Interviewer: The target is an MmcQ/YjbR family DNA-binding protein from Xanthomonadales.

Target sequence: MDQTTLHAWLDPLPGVSHDIKWQDDLVYMVAGKMFAVYCFQGKNHGQISFKVEETRFLELTDQPHVIPAPYMARAHWVSVLPSAAWSPAEFKKVLLHAYQLVRARLPKKTQRELGAN

Starting minibinder: MSNEEKLRKLLDSKLYKELLKIVEEFREEIKNVPKEELPTEDEIYASVRAALEDLGIDIEKDPKVFEVVASAKFEARNAKQ

In silico complex, binder last:
Amino acid sequence: MDQTTLHAWLDPLPGVSHDIKWQDDLVYMVAGKMFAVYCFQGKNHGQISFKVEETRFLELTDQPHVIPAPYMARAHWVSVLPSAAWSPAEFKKVLLHAYQLVRARLPKKTQRELGAN
Amino acid sequence: MSNEEKLRKLLDSKLYKELLKIVEEFREEIKNVPKEELPTEDEIYASVRAALEDLGIDIEKDPKVFEVVASAKFEARNAKQ
């Protein structure tokens, strides 16, 4: 997983932007709200973190190499460690779902402006 | 002025209590963490933004709440040194 792949998958989604936040994080946002973070250097290098449904949090964090996102478990974020044997398809699925979860919490007017899915 | 007093001035009482709970939970999370494993600046900033966005707070319109909660987490980390 790398920045080029994430840009290709996520930048085309309606309302998505990305930015380098703080020091080590590539942050993806929909209408200014975070839904995914890729740590590209430092202590957590290679970790990909994303928003999940409350009802899926325990299921996901029971998987090997998937942990509660550091200090973000309260908001139901998980991190997939670089040691995880996830396919690109698995990553794309959870990242697109995270986008949809955060988009669904935006004000209704904003959601209409972004269009369907 | 303490971070608690700053939050009280910025917020209604319900939201203020939720933000105090966030800081207290962070103190408990790091209580037994060795100094070399304490959260990084990035982990603190990301944790605060995620928590505030989950509560529906628009940090772009009111960055003061983000700054105060982040400061409280940094103070808790620094007290471990």
């Amino acid at each position: 997983m790398d920045q080029t792949t994430l840009h290709a998958w996520l930048d085309p989604l309606p309302g998505v932007s990305h930015d380098i936040k703080w020091q080590d994080d590539l942050v993806y946002m929909v209408a200014g709200k975070m839904f995914a973070v890729y740590c590209f250097q430092g202590k957590n290098h290679g970790q990909i973190s994303f928003k999940v449904e409350e009802t899926r949090f325990l299921e996901l964090t029971d998987q090997p190499h998937v942990i509660p996102a550091p200090y973000m478990a309260r908001a139901h974020w998980v991190s997939v460690l670089p040691s995880a044997a996830w396919s690109p398809a698995e990553f794309k699925k959870v990242l697109l779902h995270a986008y949809q979860l955060v988009r669904a919490r935006l004000p209704k007017k904003t959601q209409r402006e972004l269009g369907a899915n | 002025m303490s971070n608690e007093e700053k939050l009280r001035k910025l917020l209604d009482s319900k939201l203020y209590k939720e933000l105090l709970k966030i800081v207290e939970e962070f103190r408990e999370e790091i209580k037994n963490v060795p100094k070399e494993e304490l959260p990084t600046e990035d982990e603190i900033y990301a944790s605060v933004r995620a928590a505030l966005e989950d509560l529906g707070i628009d940090i772009e319109k009111d960055p003061k709440v983000f700054e105060v909660v982040a400061s409280a987490k940094f103070e808790a980390r620094n007290a471990k040194q």

Designer: All structures and outcomes here are computed, not measured.

Interviewer: What happens with F26L, A51R and K73M?

Designer: The design ranks higher than the start and becomes the current lead. On the binder's helix 3, Ala51 had no stable partner, while Arg51 hydrogen-bonds to the backbone of target Tyr71, which may outweigh its nearness to the target's positive Arg74. Leu26 rests against that tyrosine as Phe26 did, and Met73 stays off the interface. No single swap can take the credit.

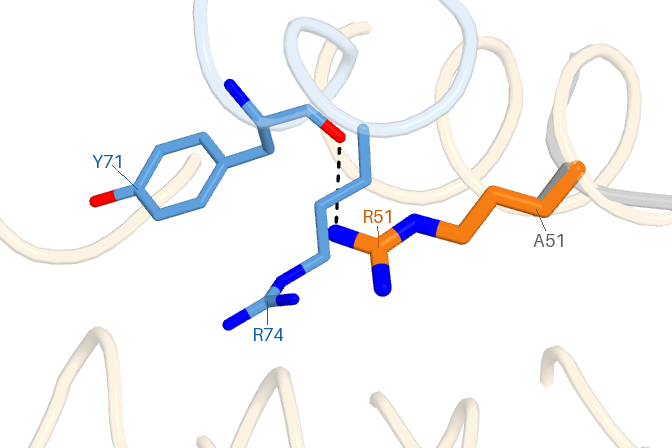
A51R, with the old side chain gray, the new one orange, and target Tyr71 and Arg74 blue. Dashes in these pictures mark polar contacts in a single prediction; only those that persist from model to model count as bonds in the text.

Interviewer: And adding E37S and A50S to that lead?

Designer: They are expected to hurt badly. The binder can no longer be placed reliably, so its new contacts are unknown. Loop residue Glu37 only grazed the target, but Ala50 sat against target Trp77, where a polar hydroxyl may be unwelcome.

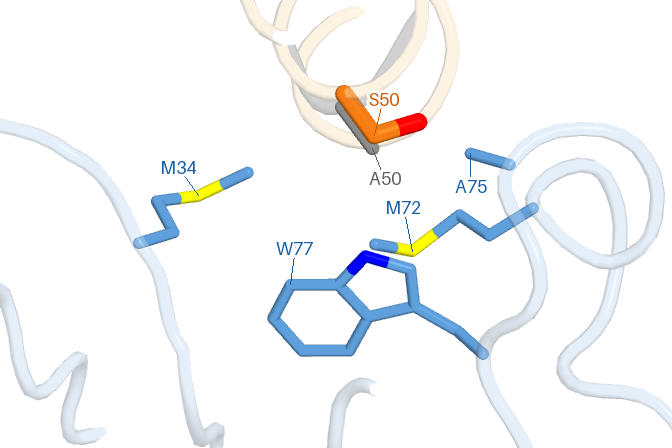
A50S among target Met34, Met72, Ala75 and Trp77.

Interviewer: How about Y45K, R49K and F66Y?

Designer: The modelled interaction gets weaker. Both lysines still lie against target Trp22, though they probably cover its ring less well than the flat groups of tyrosine and arginine. Position 66 remains outside the interface. Elsewhere, binder Thr40 and Asp42 lose their contacts with target Lys43 and Asp24, respectively.

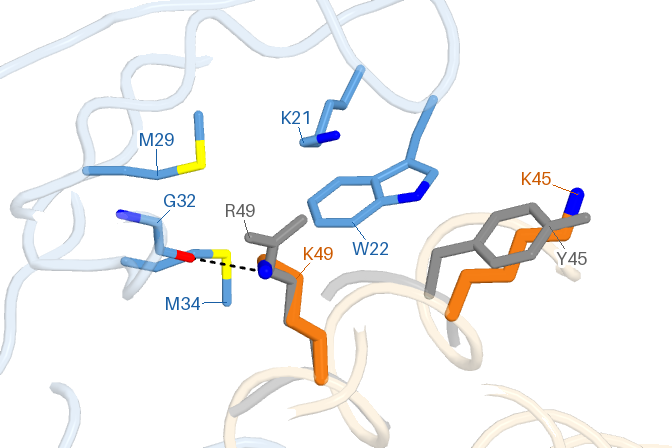
R49K and Y45K with target Lys21, Trp22, Met29, Gly32 and Met34.

Interviewer: What do E37W, R49L and D58W do?

Designer: The calculation strongly disfavors them and finds no dependable pose. Arg49 lay against target Trp22 and Met34 and hydrogen-bonded to the backbone of target Gly32, a bond leucine's side chain cannot make. The bulky tryptophans, at loop positions that only brushed the target, could also contribute.

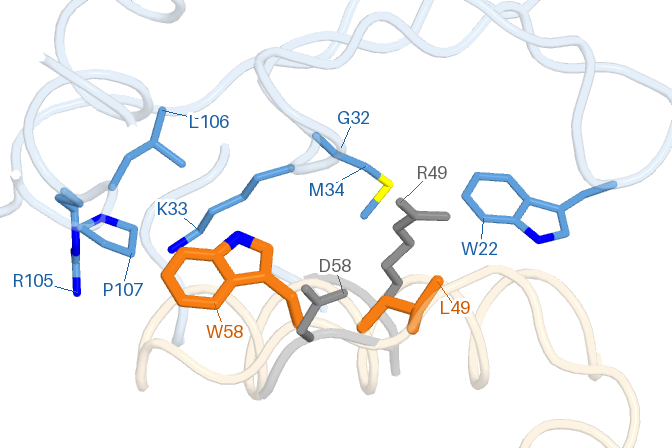
R49L and D58W with target Trp22, Gly32, Lys33, Met34 and Arg105.

Interviewer: Where do D42S and S47G leave things?

Designer: This design outperforms the current lead in silico and replaces it. Asp42 touched target Trp22 and Asp24, but held its negative charge near the target's acidic Asp24 and Asp25. Neutral Ser42 hardly reaches them, which plausibly relieves repulsion. Gly47 gives up Ser47's packing and backbone hydrogen bond with target Tyr71, binder Arg51 loses its bond there too, and binder Glu29 loses a salt bridge to target Arg74. The pair gains despite those losses.

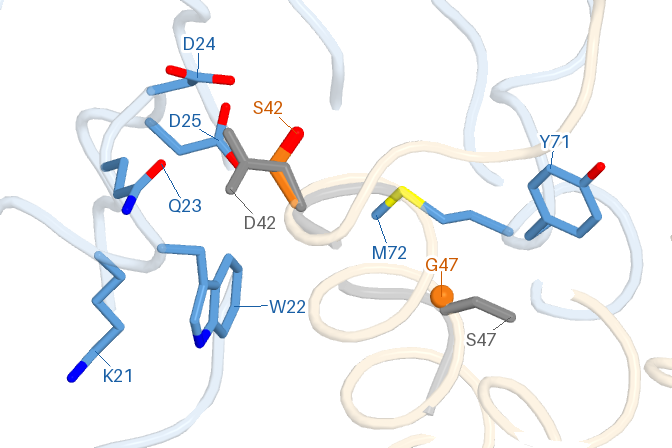
D42S and S47G near target Trp22, Asp24, Asp25, Tyr71 and Met72.

Interviewer: What about E29R, E43Q and E60N?

Designer: That design ranks far lower. Glu43 had a salt bridge to target Lys43 and a hydrogen bond to target Asn44, whereas uncharged Gln43 keeps only a contact with target Pro70. Arg29 also brings positive charge near target Arg74. Either could be costly, while position 60 just skims the target before and after.

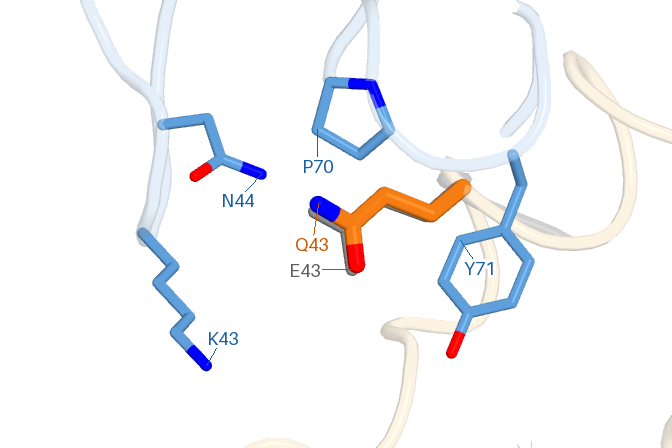
E43Q beside target Lys43, Asn44, Pro70 and Tyr71.

Interviewer: And E29S, Y45F and M73P?

Designer: The modelled interaction gets much weaker. Short Ser29 scarcely reaches target Tyr71, which Glu29 leaned on, and binder Ile30 loses that contact as well. Phe45 keeps the old contact with target Trp22. Pro73 has no lasting partner on the target, but proline may distort the binder's helix 4.

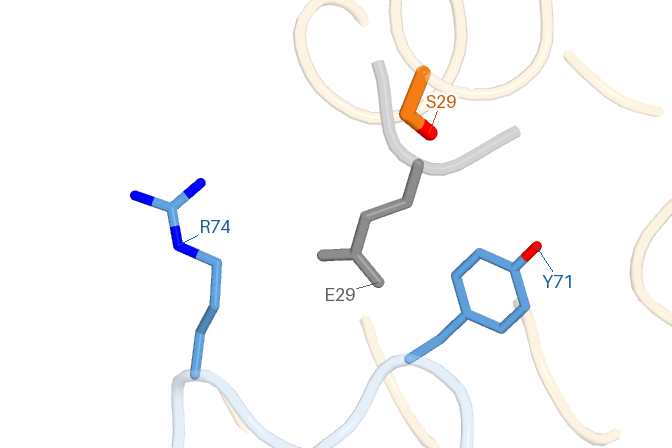
E29S with target Tyr71 and Arg74.

Interviewer: How do E29K and E53Q fare?

Designer: They underperform in silico. Lys29 still meets target Tyr71, and Gln53 preserves the hydrogen bond to the backbone of target Met34. However, binder Leu26 and Glu43 slip off that tyrosine. Both swaps also remove negative charge from a face meeting target Lys33 and Arg74, which may reduce attraction.

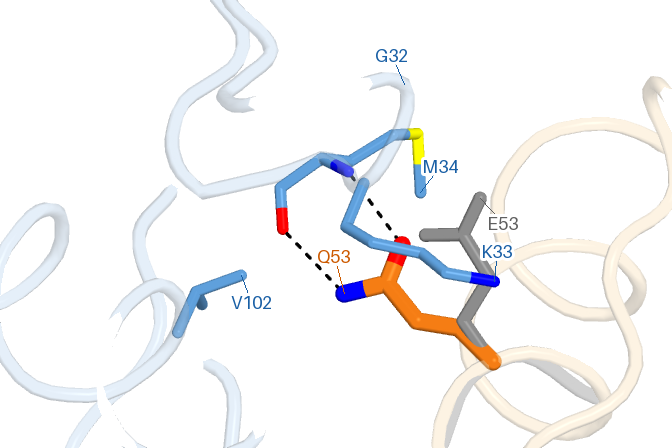
E53Q with target Gly32, Lys33, Met34 and Val102.

Interviewer: What comes of E29L with A50Q?

Designer: The pair is expected to hurt greatly, and no trustworthy pose emerges. Ala50 fitted against target Met72 and Trp77, where glutamine is probably too long and polar. That agrees with the design carrying A50S, although neither isolates position 50, and here Glu29, a partner of target Tyr71, changes too.

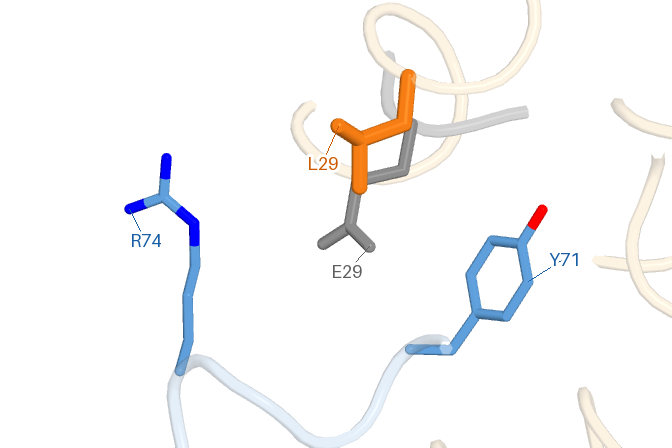
E29L laid onto the earlier design's pose, near target Tyr71 and Arg74.

Interviewer: And M1Q with E25D?

Designer: The ranking is essentially unchanged, so the current lead stays. Position 1 is off the interface, and Asp25 keeps Glu25's salt bridge to target Arg74. The shorter acid apparently suffices, even with binder Lys21 now near that arginine.

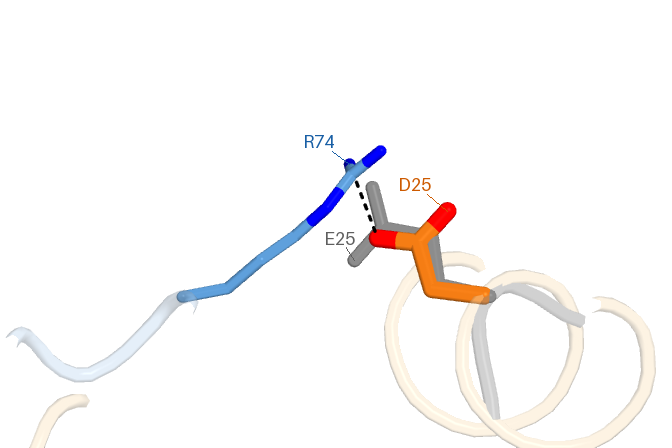
E25D beside target Arg74.

Interviewer: What is the effect of P39Y, R51A and I57V?

Designer: They are heavily disfavored by the calculation. Tyr39 keeps proline's contact with target Tyr71 and adds target Pro70, but binder Glu43 loses its salt bridge to target Lys43, perhaps displaced by the larger ring. Ala51 gives up arginine's contact with target Arg74, and position 57 loses a backbone hydrogen bond to target Lys33. New contacts elsewhere do not appear to compensate.

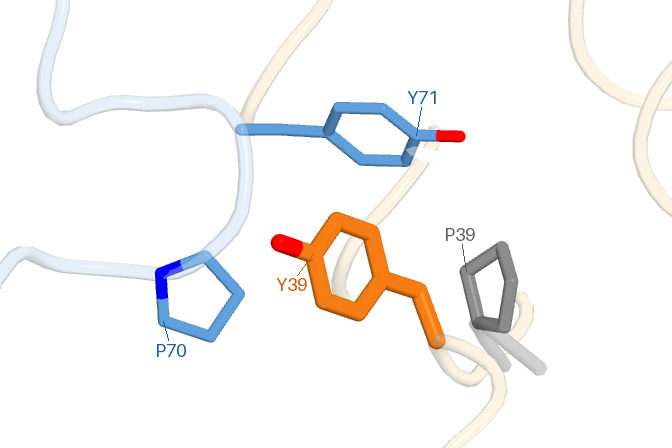
P39Y with target Pro70 and Tyr71.

Interviewer: How about A46W and R49I?

Designer: This design underperforms severely in silico. Ala46 touched target Trp22 and Met72, and Trp46 reaches further, to target residues including Asp25, Val27 and Val37. But Ile49 keeps only target Met34 of arginine's partners, and binder Ala50 leaves target Trp77. The large ring may wedge helix 3 out of place, so more contacts need not mean a better fit.

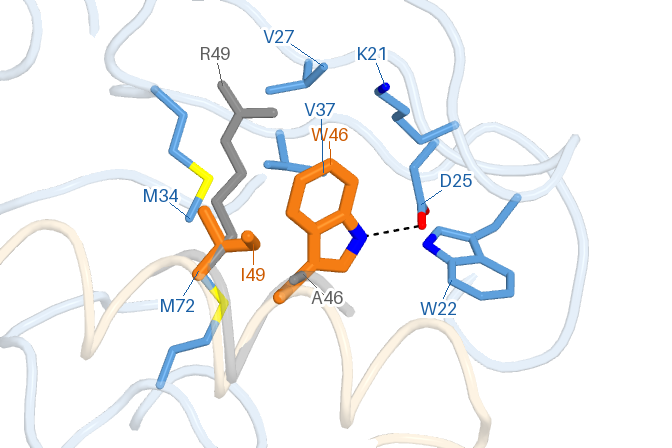
A46W and R49I among target Trp22, Asp25, Val27, Met34, Val37 and Met72.

Interviewer: What happens with S42V, D54K and E60R?

Designer: The design ranks much lower, with no reliable placement. Asp54 formed salt bridges with target Lys51 and Arg105, so a lysine there would likely be repelled by both. Ser42 and Glu60 made only glancing contacts, which makes D54K the main suspect.

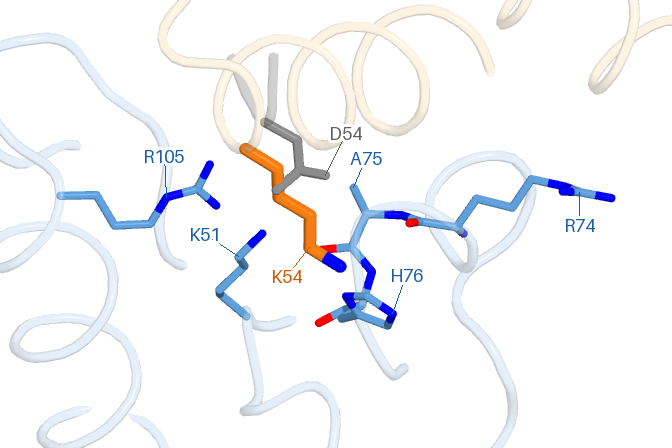
D54K laid onto the earlier design's pose, with target Lys51, Ala75 and Arg105.

Interviewer: And E25D, R49Q and M73F?

Designer: The modelled interaction becomes far weaker and the pose uncertain. E25D was tolerated earlier, which points to the other swaps. Glutamine may be too short to reproduce Arg49's reach across target Trp22, Met34 and Gly32, though Phe73 could instead disturb the binder's own packing.

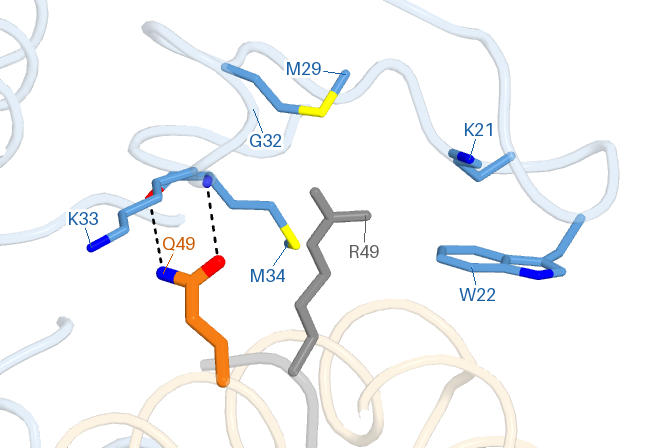
R49Q with target Lys21, Trp22, Gly32 and Met34.

Interviewer: What do P39L and E53K do?

Designer: They are expected to hurt substantially, and the prediction settles on no clear pose. Glu53 lay along target Lys33 and hydrogen-bonded to the backbone of target Met34, so lysine would plausibly break that bond and add repulsion. Replacing Pro39 may also loosen the loop that met target Tyr71.

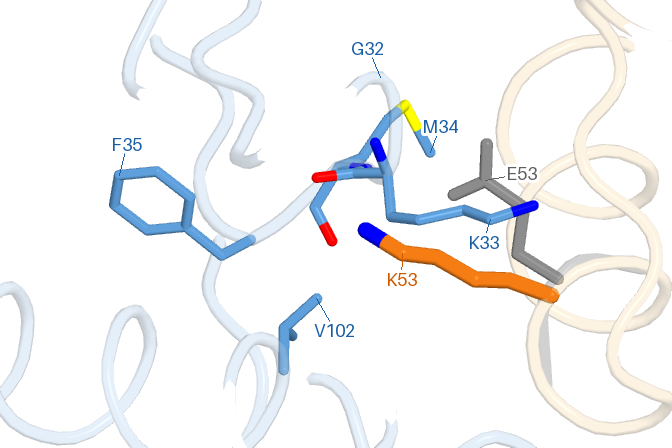
E53K laid onto the earlier design's pose, with target Gly32, Lys33 and Met34.

Interviewer: How do L19A, E29Q and L55I fare?

Designer: The calculation favors them, and this design becomes the current lead. Gln29 rests on target Tyr71 as Glu29 did, positions 19 and 55 have no consistent target contact either way, and binder Glu43 stops touching that tyrosine. The contacts do not explain the gain.

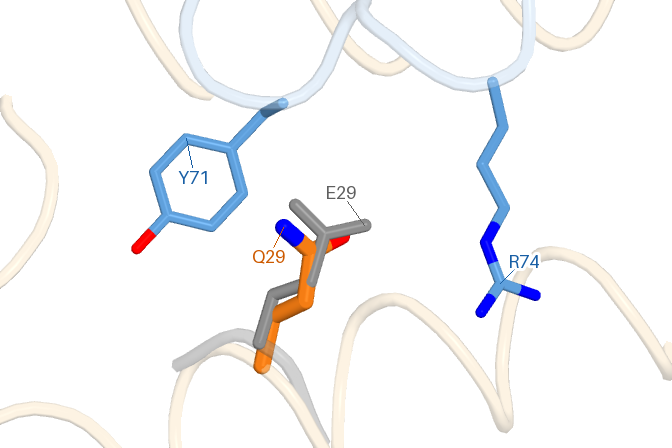
E29Q with target Tyr71 and Arg74.

Interviewer: What about E25Q and Q29F?

Designer: That design ranks far lower, and the binder adopts a different pose. Gln25 trades the salt bridge with target Arg74 for contacts with target Trp22 and Asp25, while Phe29 meets target Met72 and Ala75 instead of Tyr71. Losing a charge and gaining a ring may together unseat helix 2.

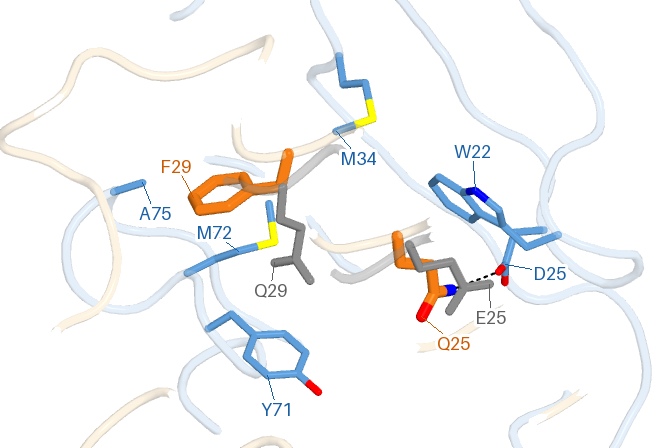
Q29F and E25Q, with the old binder laid onto the new pose, near target Trp22, Asp25, Tyr71, Met72 and Ala75.

Interviewer: And E43R, A46I and R51I?

Designer: They underperform by a wide margin in silico. Arg43 abandons the glutamate's bonds to target Lys43 and Asn44 and pairs with target Asp25. Both isoleucines add hydrophobic contacts, but binder positions 46 and 49 lose target Trp22. The reversed charge and extra bulk probably shift helix 3.

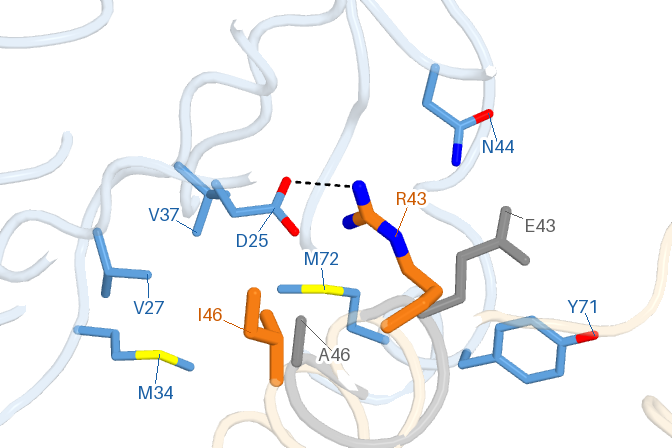
A46I and E43R with target Asp25, Val27, Met34, Asn44, Tyr71 and Met72.

Interviewer: Which design comes out best overall?

Designer: The one carrying L19A, F26L, E29Q, D42S, S47G, A51R, L55I and K73M. It ranks far higher than the start, and its interface is predicted with confidence.

Final sequence: MSNEEKLRKLLDSKLYKEALKIVEELREQIKNVPKEELPTESEIYAGVRARLEDIGIDIEKDPKVFEVVASAMFEARNAKQ

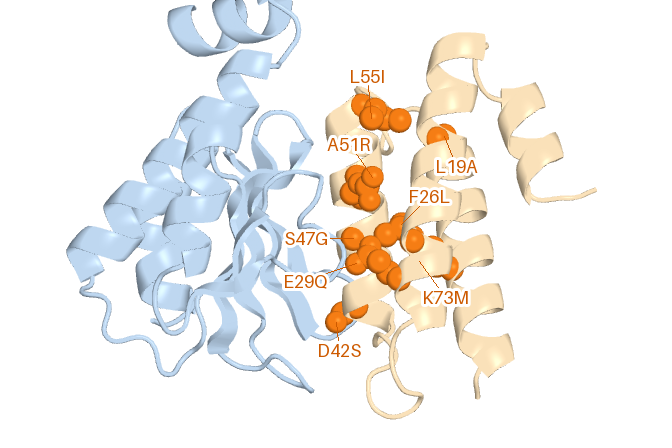
The whole final complex, with the target pale blue, the binder pale orange and the side chains that differ from the start as orange spheres.

Interviewer: So what does this target want from a binder?

Designer: The predictions favor acidic side chains facing its positive residues: Glu25, or an aspartate, at target Arg74, Glu43 at target Lys43, Glu53 and Asp58 at target Lys33, and Asp54 at target Lys51 and Arg105. Near the target's acidic Asp24 and Asp25, they lean toward a small neutral residue at binder position 42.

They also favor covering the target's aromatic rings. Binder Leu26, Gln29, Ile30 and Pro39 surround target Tyr71, while binder Tyr45 and Arg49 lie against target Trp22, the arginine also bonding to the target's backbone. Small alanines at binder positions 46 and 50 seem to let helix 3 sit close to target Met72 and Trp77.

Because the swaps come in groups, each positional preference is an inference. Still, the calculations disfavor designs that enlarge those alanines, replace Arg49 or Pro39, put proline into helix 4, or remove the negative charge at binder positions 25, 43, 53 or 54.